The starting design was a 118-residue nanobody that sat with all three of its binding loops, CDR1 to CDR3, against a bacterial winged helix family transcriptional regulator.

Target sequence: MKKIGIVIREIFPGLEIHLKEQTVYKDGIQIPFSHYEFFTLYYVAKHPGWVFTKKQIYEAVWKQPAENCEAVVTNTISHIRKKLDQENPKDGYIKTVVNSGYKFEA

Starting nanobody: QVQLVETGGGLVQPGGSLKLSCAASGSISSFNLMGWYRQAPGKQRELVATMWINGLASSEDSVKGRFTISRDNAKNTVYLQMNSLKPEDTAVYYCNALSFGGDFGNYWGQGTQVTVSS

Backbone model:
């Protein structure tokens, strides 16, 4: 696995993102993610602290020009937050940066 | 079937420049993320630079300012412009491409040798 040269796992406090298996563990418990939920999380988590617009996320993950994409990205982020931070979705791994977008903070 | 072919490696003197190319062919028309890794003799393969399909690029600190990654998405090709080359840049350089489409795909080229030596 390490011979492939890509970080197969992104590991943060309480969160593991396993690229090969496309699986997410929260506090040791596997949480089911849909395809776009997983790769949206992977995209932002690969660049911790960076601020991404909804358009940047959409284009990177969906591989399409970002037209009328805001609801799709907002819903995807909302689902991720609910799965990872059920008690405090706003104060979890993915932060909203007002008027700018989203960032990942572990 | 996807194939990645690296070209542009070779022997160069310290301070010189090279431009690597990696062309992807096969059944996948676009990749979410493409990048370059390198492996020097006796060392682990390490990330050099990546670029997302939306143009977001990042590179390791050791090559920042000297190496520039770019992509031509229409050709499914990623490039690495390497300037101010040093002996420690000597390695086999590998192309990598990830697709998040219907089937997840993680593809590697066979590598191209870069040697920086007097």
């Amino acid at each position: 696995m390490k011979k492939i040269g890509i970080v197969i796992r992104e590991i943060f406090p309480g969160l593991e993102i396993h690229l090969k298996e496309q699986t997410v563990y929260k506090d040791g418990i596997q949480i089911p993610f849909s395809h776009y939920e997983f790769f949206t999380l992977y995209y932002v988590a690969k660049h911790p602290g960076w601020v991404f617009t909804k358009k940047q996320i959409y284009e990177a993950v969906w591989k399409q020009p970002a037209e009328n994409c805001e609801a799709v990205v907002t819903n995807t982020i909302s689902h991720i937050r609910k799965k990872l931070d059920q008690e405090n979705p706003k104060d979890g791994y993915i932060k909203t940066v007002v008027n700018s977008g989203y960032k990942f903070e572990a | 079937q996807v194939q990645l072919v690296e070209t542009g490696g070779g022997l160069v003197q310290p301070g010189g420049s090279l431009k690597l190319s990696c062309a992807a062919s096969g059944s996948i028309s676009s990749f979410n993320l493409m990048g370059w890794y390198r492996q020097a003799p006796g060392k682990q393969r390490e990330l050099v630079a990546t670029m997302w399909i939306n143009g977001l690029a990042s590179s390791e600190d050791s090559v920042k300012g000297r190496f520039t990654i770019s992509r031509d998405n229409a050709k499914n090709t990623v490039y690495l412009q390497m300037n101010s080359l040093k002996p420690e840049d000597t390695a086999v350089y590998y192309c990598n491409a990830l697709s998040f489409g219907g089937d997840f795909g993680n593809y590697w080229g066979q590598g191209t040798q870069v040697t920086v030596s007097s």

Numbering here is sequential along each chain and follows no antibody scheme. CDR1 met the target around Ala60, Val61 and Lys63, while CDR2 lay on an aromatic patch formed by target Tyr42, Tyr43, His47, Trp50 and Phe52. CDR3 set two phenylalanines against target Phe39, and the framework touched target Gly5 and Ile6. Nothing was measured in a lab: every structure and outcome came from a computer prediction.

## Step 1: Asn54

Swapping asparagine 54 to aspartate in CDR2 gave a weaker predicted binder than the start. Asn54 had hydrogen-bonded to target Tyr43 and the Gln56 backbone while resting on Ala60. The variant could not be placed reliably, perhaps because aspartate adds a charge and lacks the amide's hydrogen bond donor.

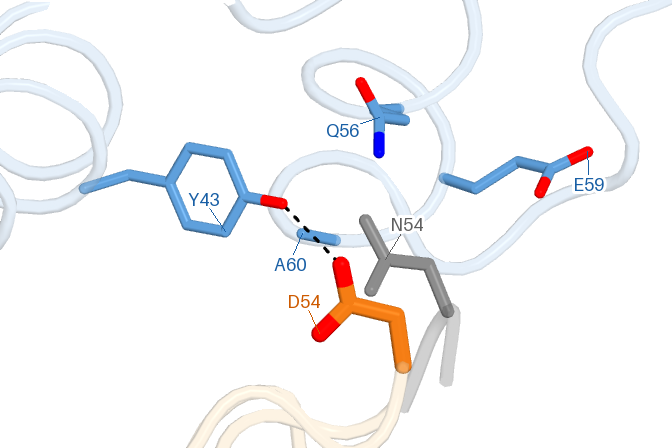
Asparagine 54 (gray) to aspartate (orange), with target Tyr43, Gln56, Glu59 and Ala60 in blue. Throughout, dashed lines are the polar contacts of just the one model drawn; the text follows the consensus of the predictions, so the two can differ.

## Step 2: Leu98

Leucine 98 to isoleucine in CDR3 was expected to raise affinity, and this variant became the running best. Leucine had grazed target Leu19 and Tyr42, whereas isoleucine, which branches closer to the backbone, grazed only Leu19. These faint contacts did not explain the gain.

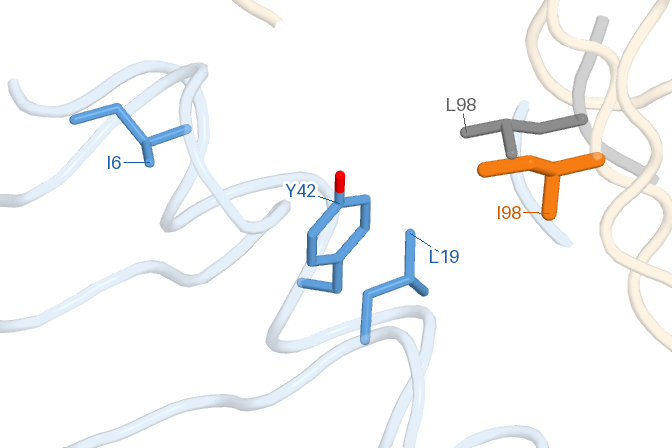
Leucine 98 to isoleucine, with target Ile6, Leu19 and Tyr42.

## Step 3: Trp52

With tryptophan 52 swapped to threonine, the nanobody was predicted to bind far less avidly than the running best. The large CDR2 ring had lain against target Tyr42 and Tyr43 and hydrogen-bonded to His47. Threonine was probably too small to span that patch, and no dependable binding position emerged.

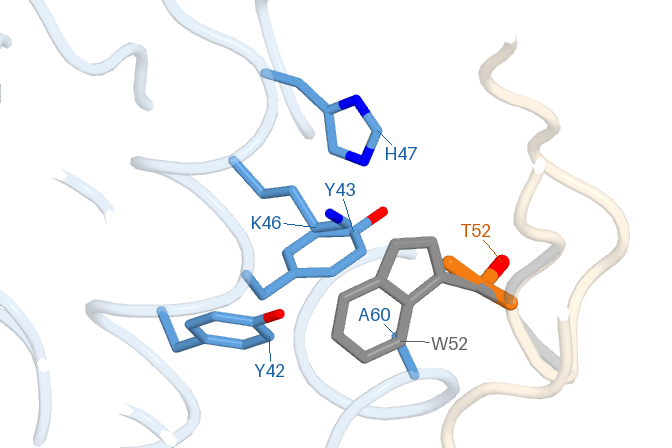
Tryptophan 52 to threonine, laid onto the earlier pose, with target Tyr42, Tyr43 and His47.

## Step 4: Ser30 and Asn32

Here serine 30 to lysine and asparagine 32 to tyrosine sharply lowered predicted binding. In CDR1, the Ser30 backbone had hydrogen-bonded to target Lys63, and Asn32 to the backbone of target Ala60 and Val61. The variant's placement was uncertain. Tyrosine may have been too bulky, or the new lysine may have repelled Lys63, but the effects could not be separated.

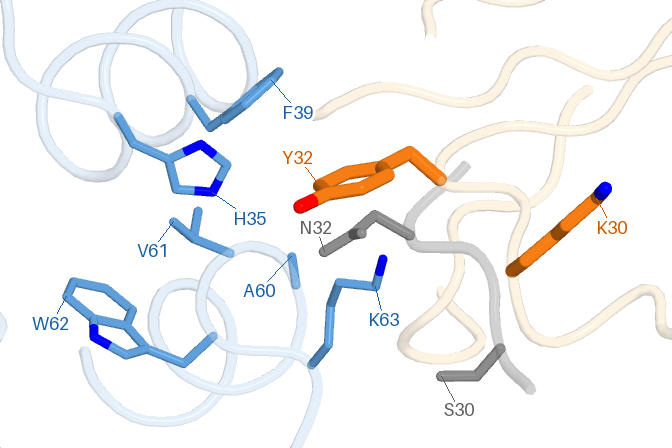
Serine 30 to lysine and asparagine 32 to tyrosine, with target Ala60, Val61 and Lys63.

## Step 5: Leu56 and Phe100

Leucine 56 to tryptophan with phenylalanine 100 to threonine was modelled as a strongly affinity-reducing change. Leu56 in CDR2 had nestled among target Tyr43, His47, Trp50 and Phe52, while Phe100 in CDR3 had covered target Phe39 and Tyr42. No convincing complex formed, possibly from crowding at the first site, the missing ring at the second, or both.

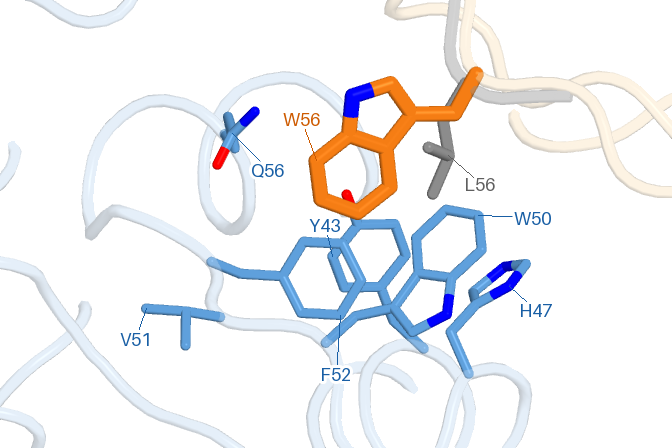
Leucine 56 to tryptophan, laid onto the earlier pose, with target Tyr43, His47, Trp50 and Phe52.

## Step 6: Gly101 and Asp103

Glycine 101 to aspartate and aspartate 103 to methionine made a much weaker predicted binder, with no reliable pose. Gly101 had only brushed target His35, and Asp103 had no consistent partner, so lost contacts explained little. The swaps may instead have reshaped CDR3, since glycine permits turns that other residues resist.

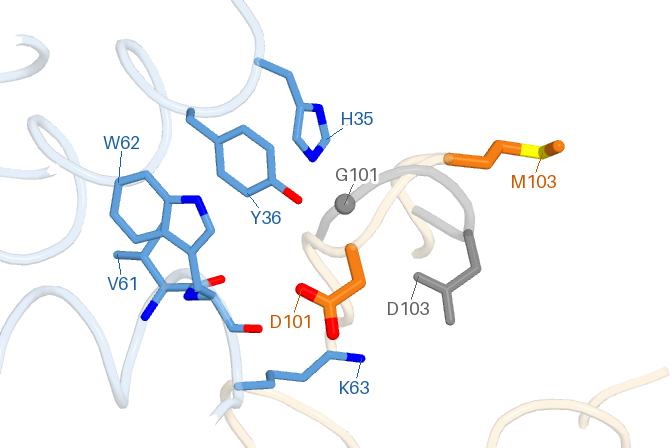
Glycine 101 to aspartate and aspartate 103 to methionine, laid onto the earlier pose, with target His35, Tyr36 and Lys63.

## Step 7: Trp52 and Leu56

Tryptophan 52 to phenylalanine plus leucine 56 to phenylalanine was expected to lower affinity. Phe52 of the binder touched target Tyr42, Tyr43 and Ala60 but lacked the ring nitrogen to bond with His47, while Phe56 kept leucine's partners. The nanobody shifted, bringing its Glu46 and Leu47 onto target Val7 and its Ile98 onto target Phe39. Either the lost bond or the added bulk could have outweighed these contacts.

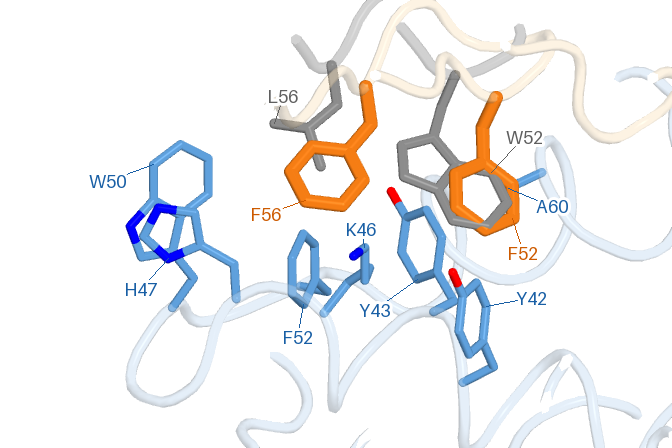
Tryptophan 52 and leucine 56 each to phenylalanine, with target Tyr42, Tyr43, His47 and Trp50.

## Step 8: Leu33

With leucine 33 swapped to methionine in CDR1, the nanobody was predicted to bind less avidly. Leucine had skimmed target Tyr42 and Lys46. The more flexible methionine settled against Lys46, and binder Ser58 picked up target Trp50, so the contacts gave no clear reason for the loss.

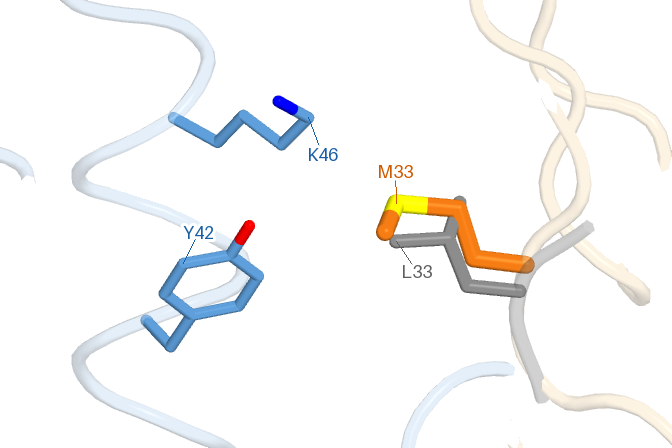
Leucine 33 to methionine, with target Tyr42 and Lys46.

## Step 9: Leu56

Leucine 56 to valine raised computed binding and was carried forward. The shorter side chain stayed on target Trp50 and Phe52 but let go of Tyr43 and His47. A compact residue may simply have fitted more comfortably among these rings.

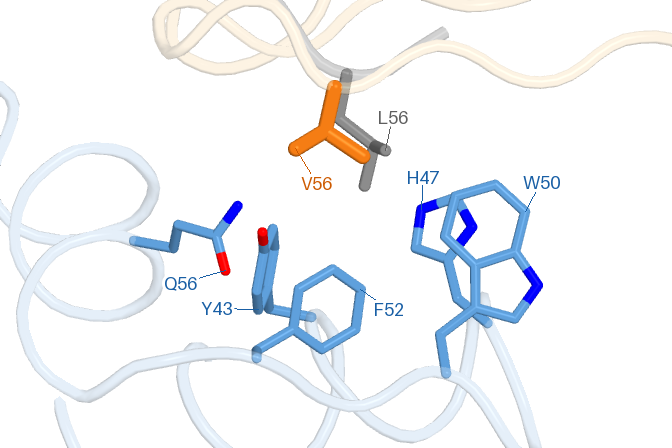
Leucine 56 to valine, with target Tyr43, His47, Trp50 and Phe52.

## Step 10: Ser99

Serine 99 to tyrosine in CDR3 was modelled as an affinity-reducing change. Serine's hydrogen bond to target Lys63 gave way to packing against the same lysine. Although binder Ser30 gained a bond to Lys63, a small polar group seemed to suit position 99 better.

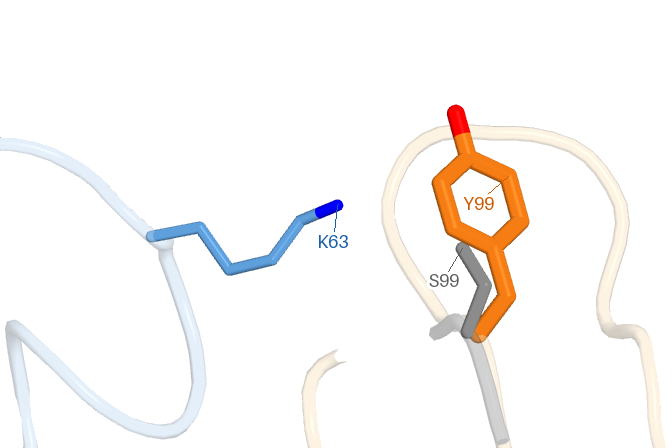
Serine 99 to tyrosine, with target Lys63.

## Step 11: Thr50 and Ser58

Threonine 50 to phenylalanine and serine 58 to leucine, both in CDR2, produced a stronger predicted binder and the new running best. Thr50 had hardly reached target Lys46, whereas Phe50 pressed on both Lys46 and His47. Position 58 traded target Trp50 for His47. The added nonpolar surface plausibly helped, though neither swap could be credited alone.

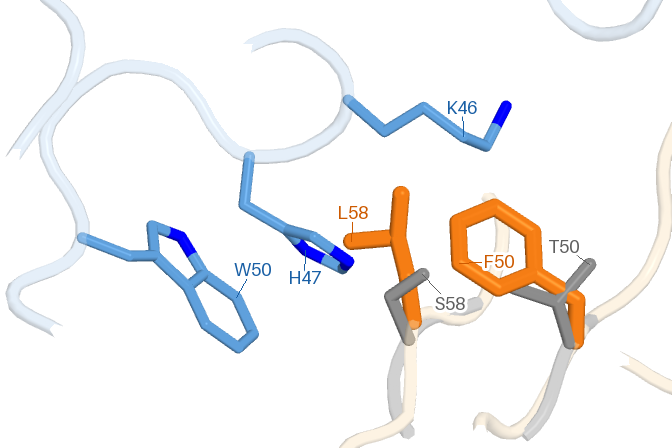
Threonine 50 to phenylalanine and serine 58 to leucine, with target Lys46, His47 and Trp50.

## Step 12: Ser30

Serine 30 to threonine was expected to lower affinity steeply. The swap added just a methyl group to CDR1, and the residue's backbone kept its hydrogen bond to target Lys63. The contacts left this large drop unexplained.

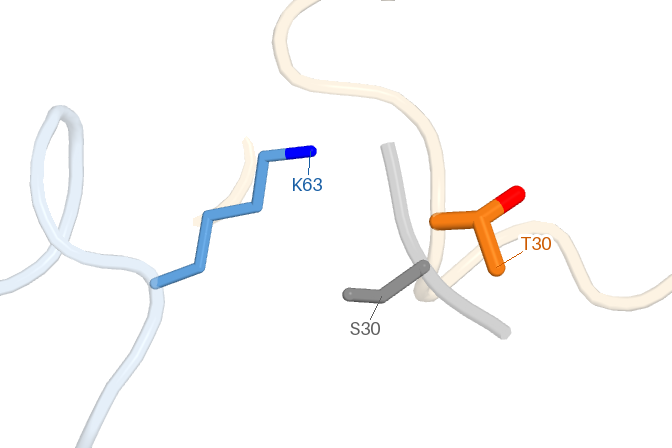
Serine 30 to threonine, with target Lys63.

## Step 13: Phe50 and Val56

With phenylalanine 50 to aspartate and valine 56 to threonine, the nanobody was predicted to bind more avidly, and both swaps were kept. Asp50 replaced the ring's packing with a salt bridge to target Lys46. Thr56, shaped like valine but bearing a hydroxyl, held on to target Trp50 and Phe52, reached His47 and Tyr43, and hydrogen-bonded to the latter. Binder Arg45 also met target Ile6, and binder Trp52 met Lys46. Either new polar interaction could have contributed.

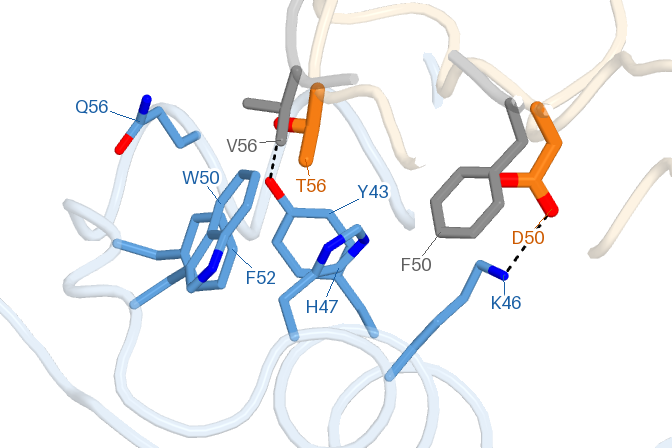
Phenylalanine 50 to aspartate and valine 56 to threonine, with target Tyr43, Lys46, His47 and Trp50.

## Step 14: Asp50

Here aspartate 50 to lysine greatly lowered predicted binding, leaving no trustworthy pose. Asp50 had paired with target Lys46, so reversing its charge probably turned attraction into repulsion. That reading also fitted the earlier tolerance of neutral threonine and phenylalanine.

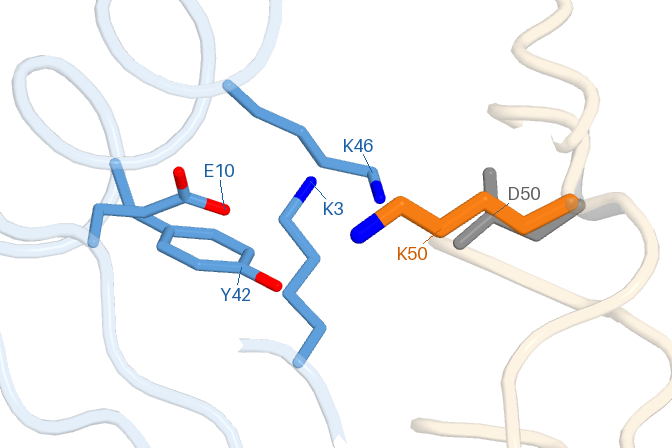
Aspartate 50 to lysine, laid onto the earlier pose, with target Lys3, Tyr42 and Lys46.

## Step 15: Asn54 revisited

Asparagine 54 to aspartate, now made in the updated running best, was again modelled as affinity-reducing. Asp54 kept the hydrogen bond to target Tyr43 but lost the one to the Gln56 backbone, along with contact with Glu59 and Ala60. Binder Trp52 also left Ala60, and Thr56 stopped packing against Tyr43. This suggested that the target backbone needed asparagine's donor group.

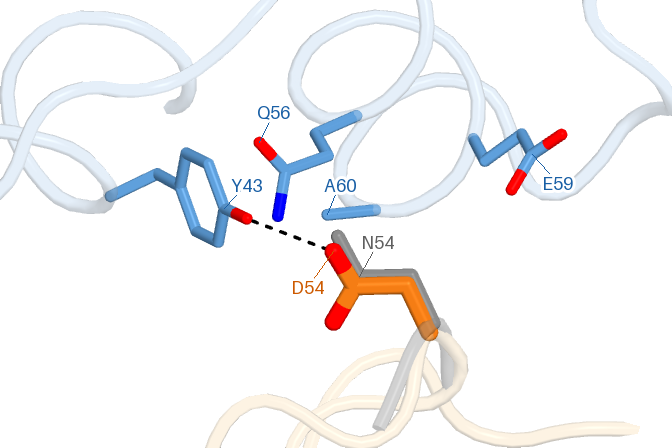
Asparagine 54 to aspartate, with target Tyr43, Gln56, Glu59 and Ala60.

## Step 16: Thr56 and Leu58

Threonine 56 to valine with leucine 58 to glutamate gave a binder predicted to be about equally effective, so the running best stood. Val56 retained only target Trp50 and Phe52, while Glu58 stayed on target His47 and formed salt bridges with Lys3 and Lys46. Binder Glu46 and Leu47 gained bonds to target Lys2 and Lys3 respectively, but Arg45 lost target Ile6 and Phe104 lost target Gln22. Gains and losses may have cancelled.

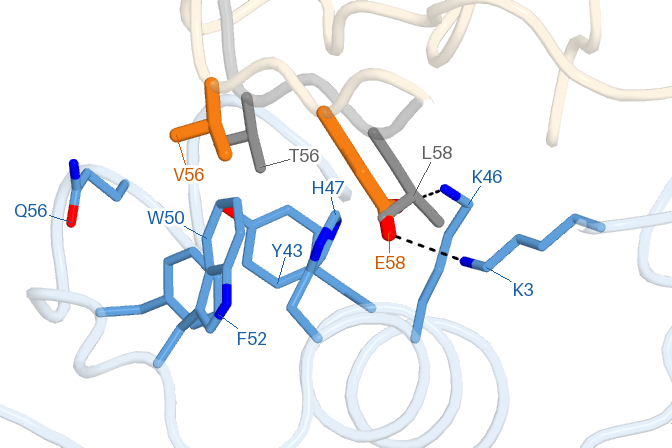
Threonine 56 to valine and leucine 58 to glutamate, with target Lys3, Tyr43, Lys46 and His47.

## What this target wants

The best design came from step 13 and was predicted to bind far better than the start, from which it differed by Asp50, Thr56, Leu58 and Ile98.

Final nanobody: QVQLVETGGGLVQPGGSLKLSCAASGSISSFNLMGWYRQAPGKQRELVADMWINGTALSEDSVKGRFTISRDNAKNTVYLQMNSLKPEDTAVYYCNAISFGGDFGNYWGQGTQVTVSS

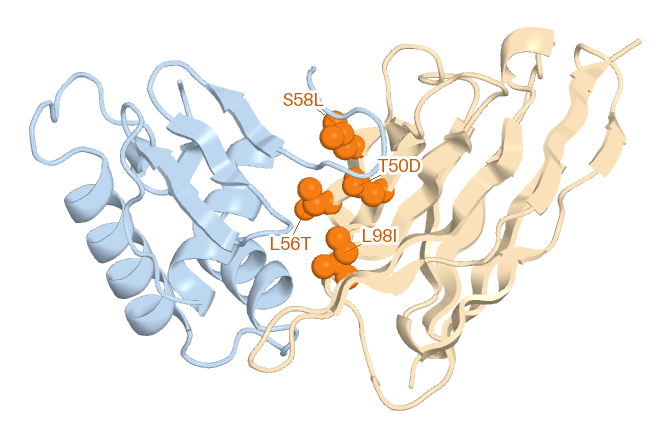
The final complex, with the target pale blue, the binder pale orange and the side chains that differ from the start as orange spheres.

The predictions favored a CDR2 closely matched to the target's aromatic patch: tryptophan at 52 to pack and hydrogen-bond, asparagine at 54 to reach the target backbone, and compact threonine or valine at 56. Aspartate at 50, facing target Lys46, and leucine at 58, on target His47, completed it, though each arrived in a paired swap.

Elsewhere on the binder, they favored serines at 30 and 99 beside target Lys63 and isoleucine at 98. Asn32 held the target backbone, Phe100 and Phe104 covered target Phe39, and framework Arg45 and Trp108 rested on target Ile6.

They disfavored a positive charge at 50, a small residue at 52, a negative charge at 54, threonine at 30, methionine at 33 and tyrosine at 99. On the evidence of paired swaps only, they also argued against large rings at 56 and against replacing Asn32, Phe100, Gly101 or Asp103.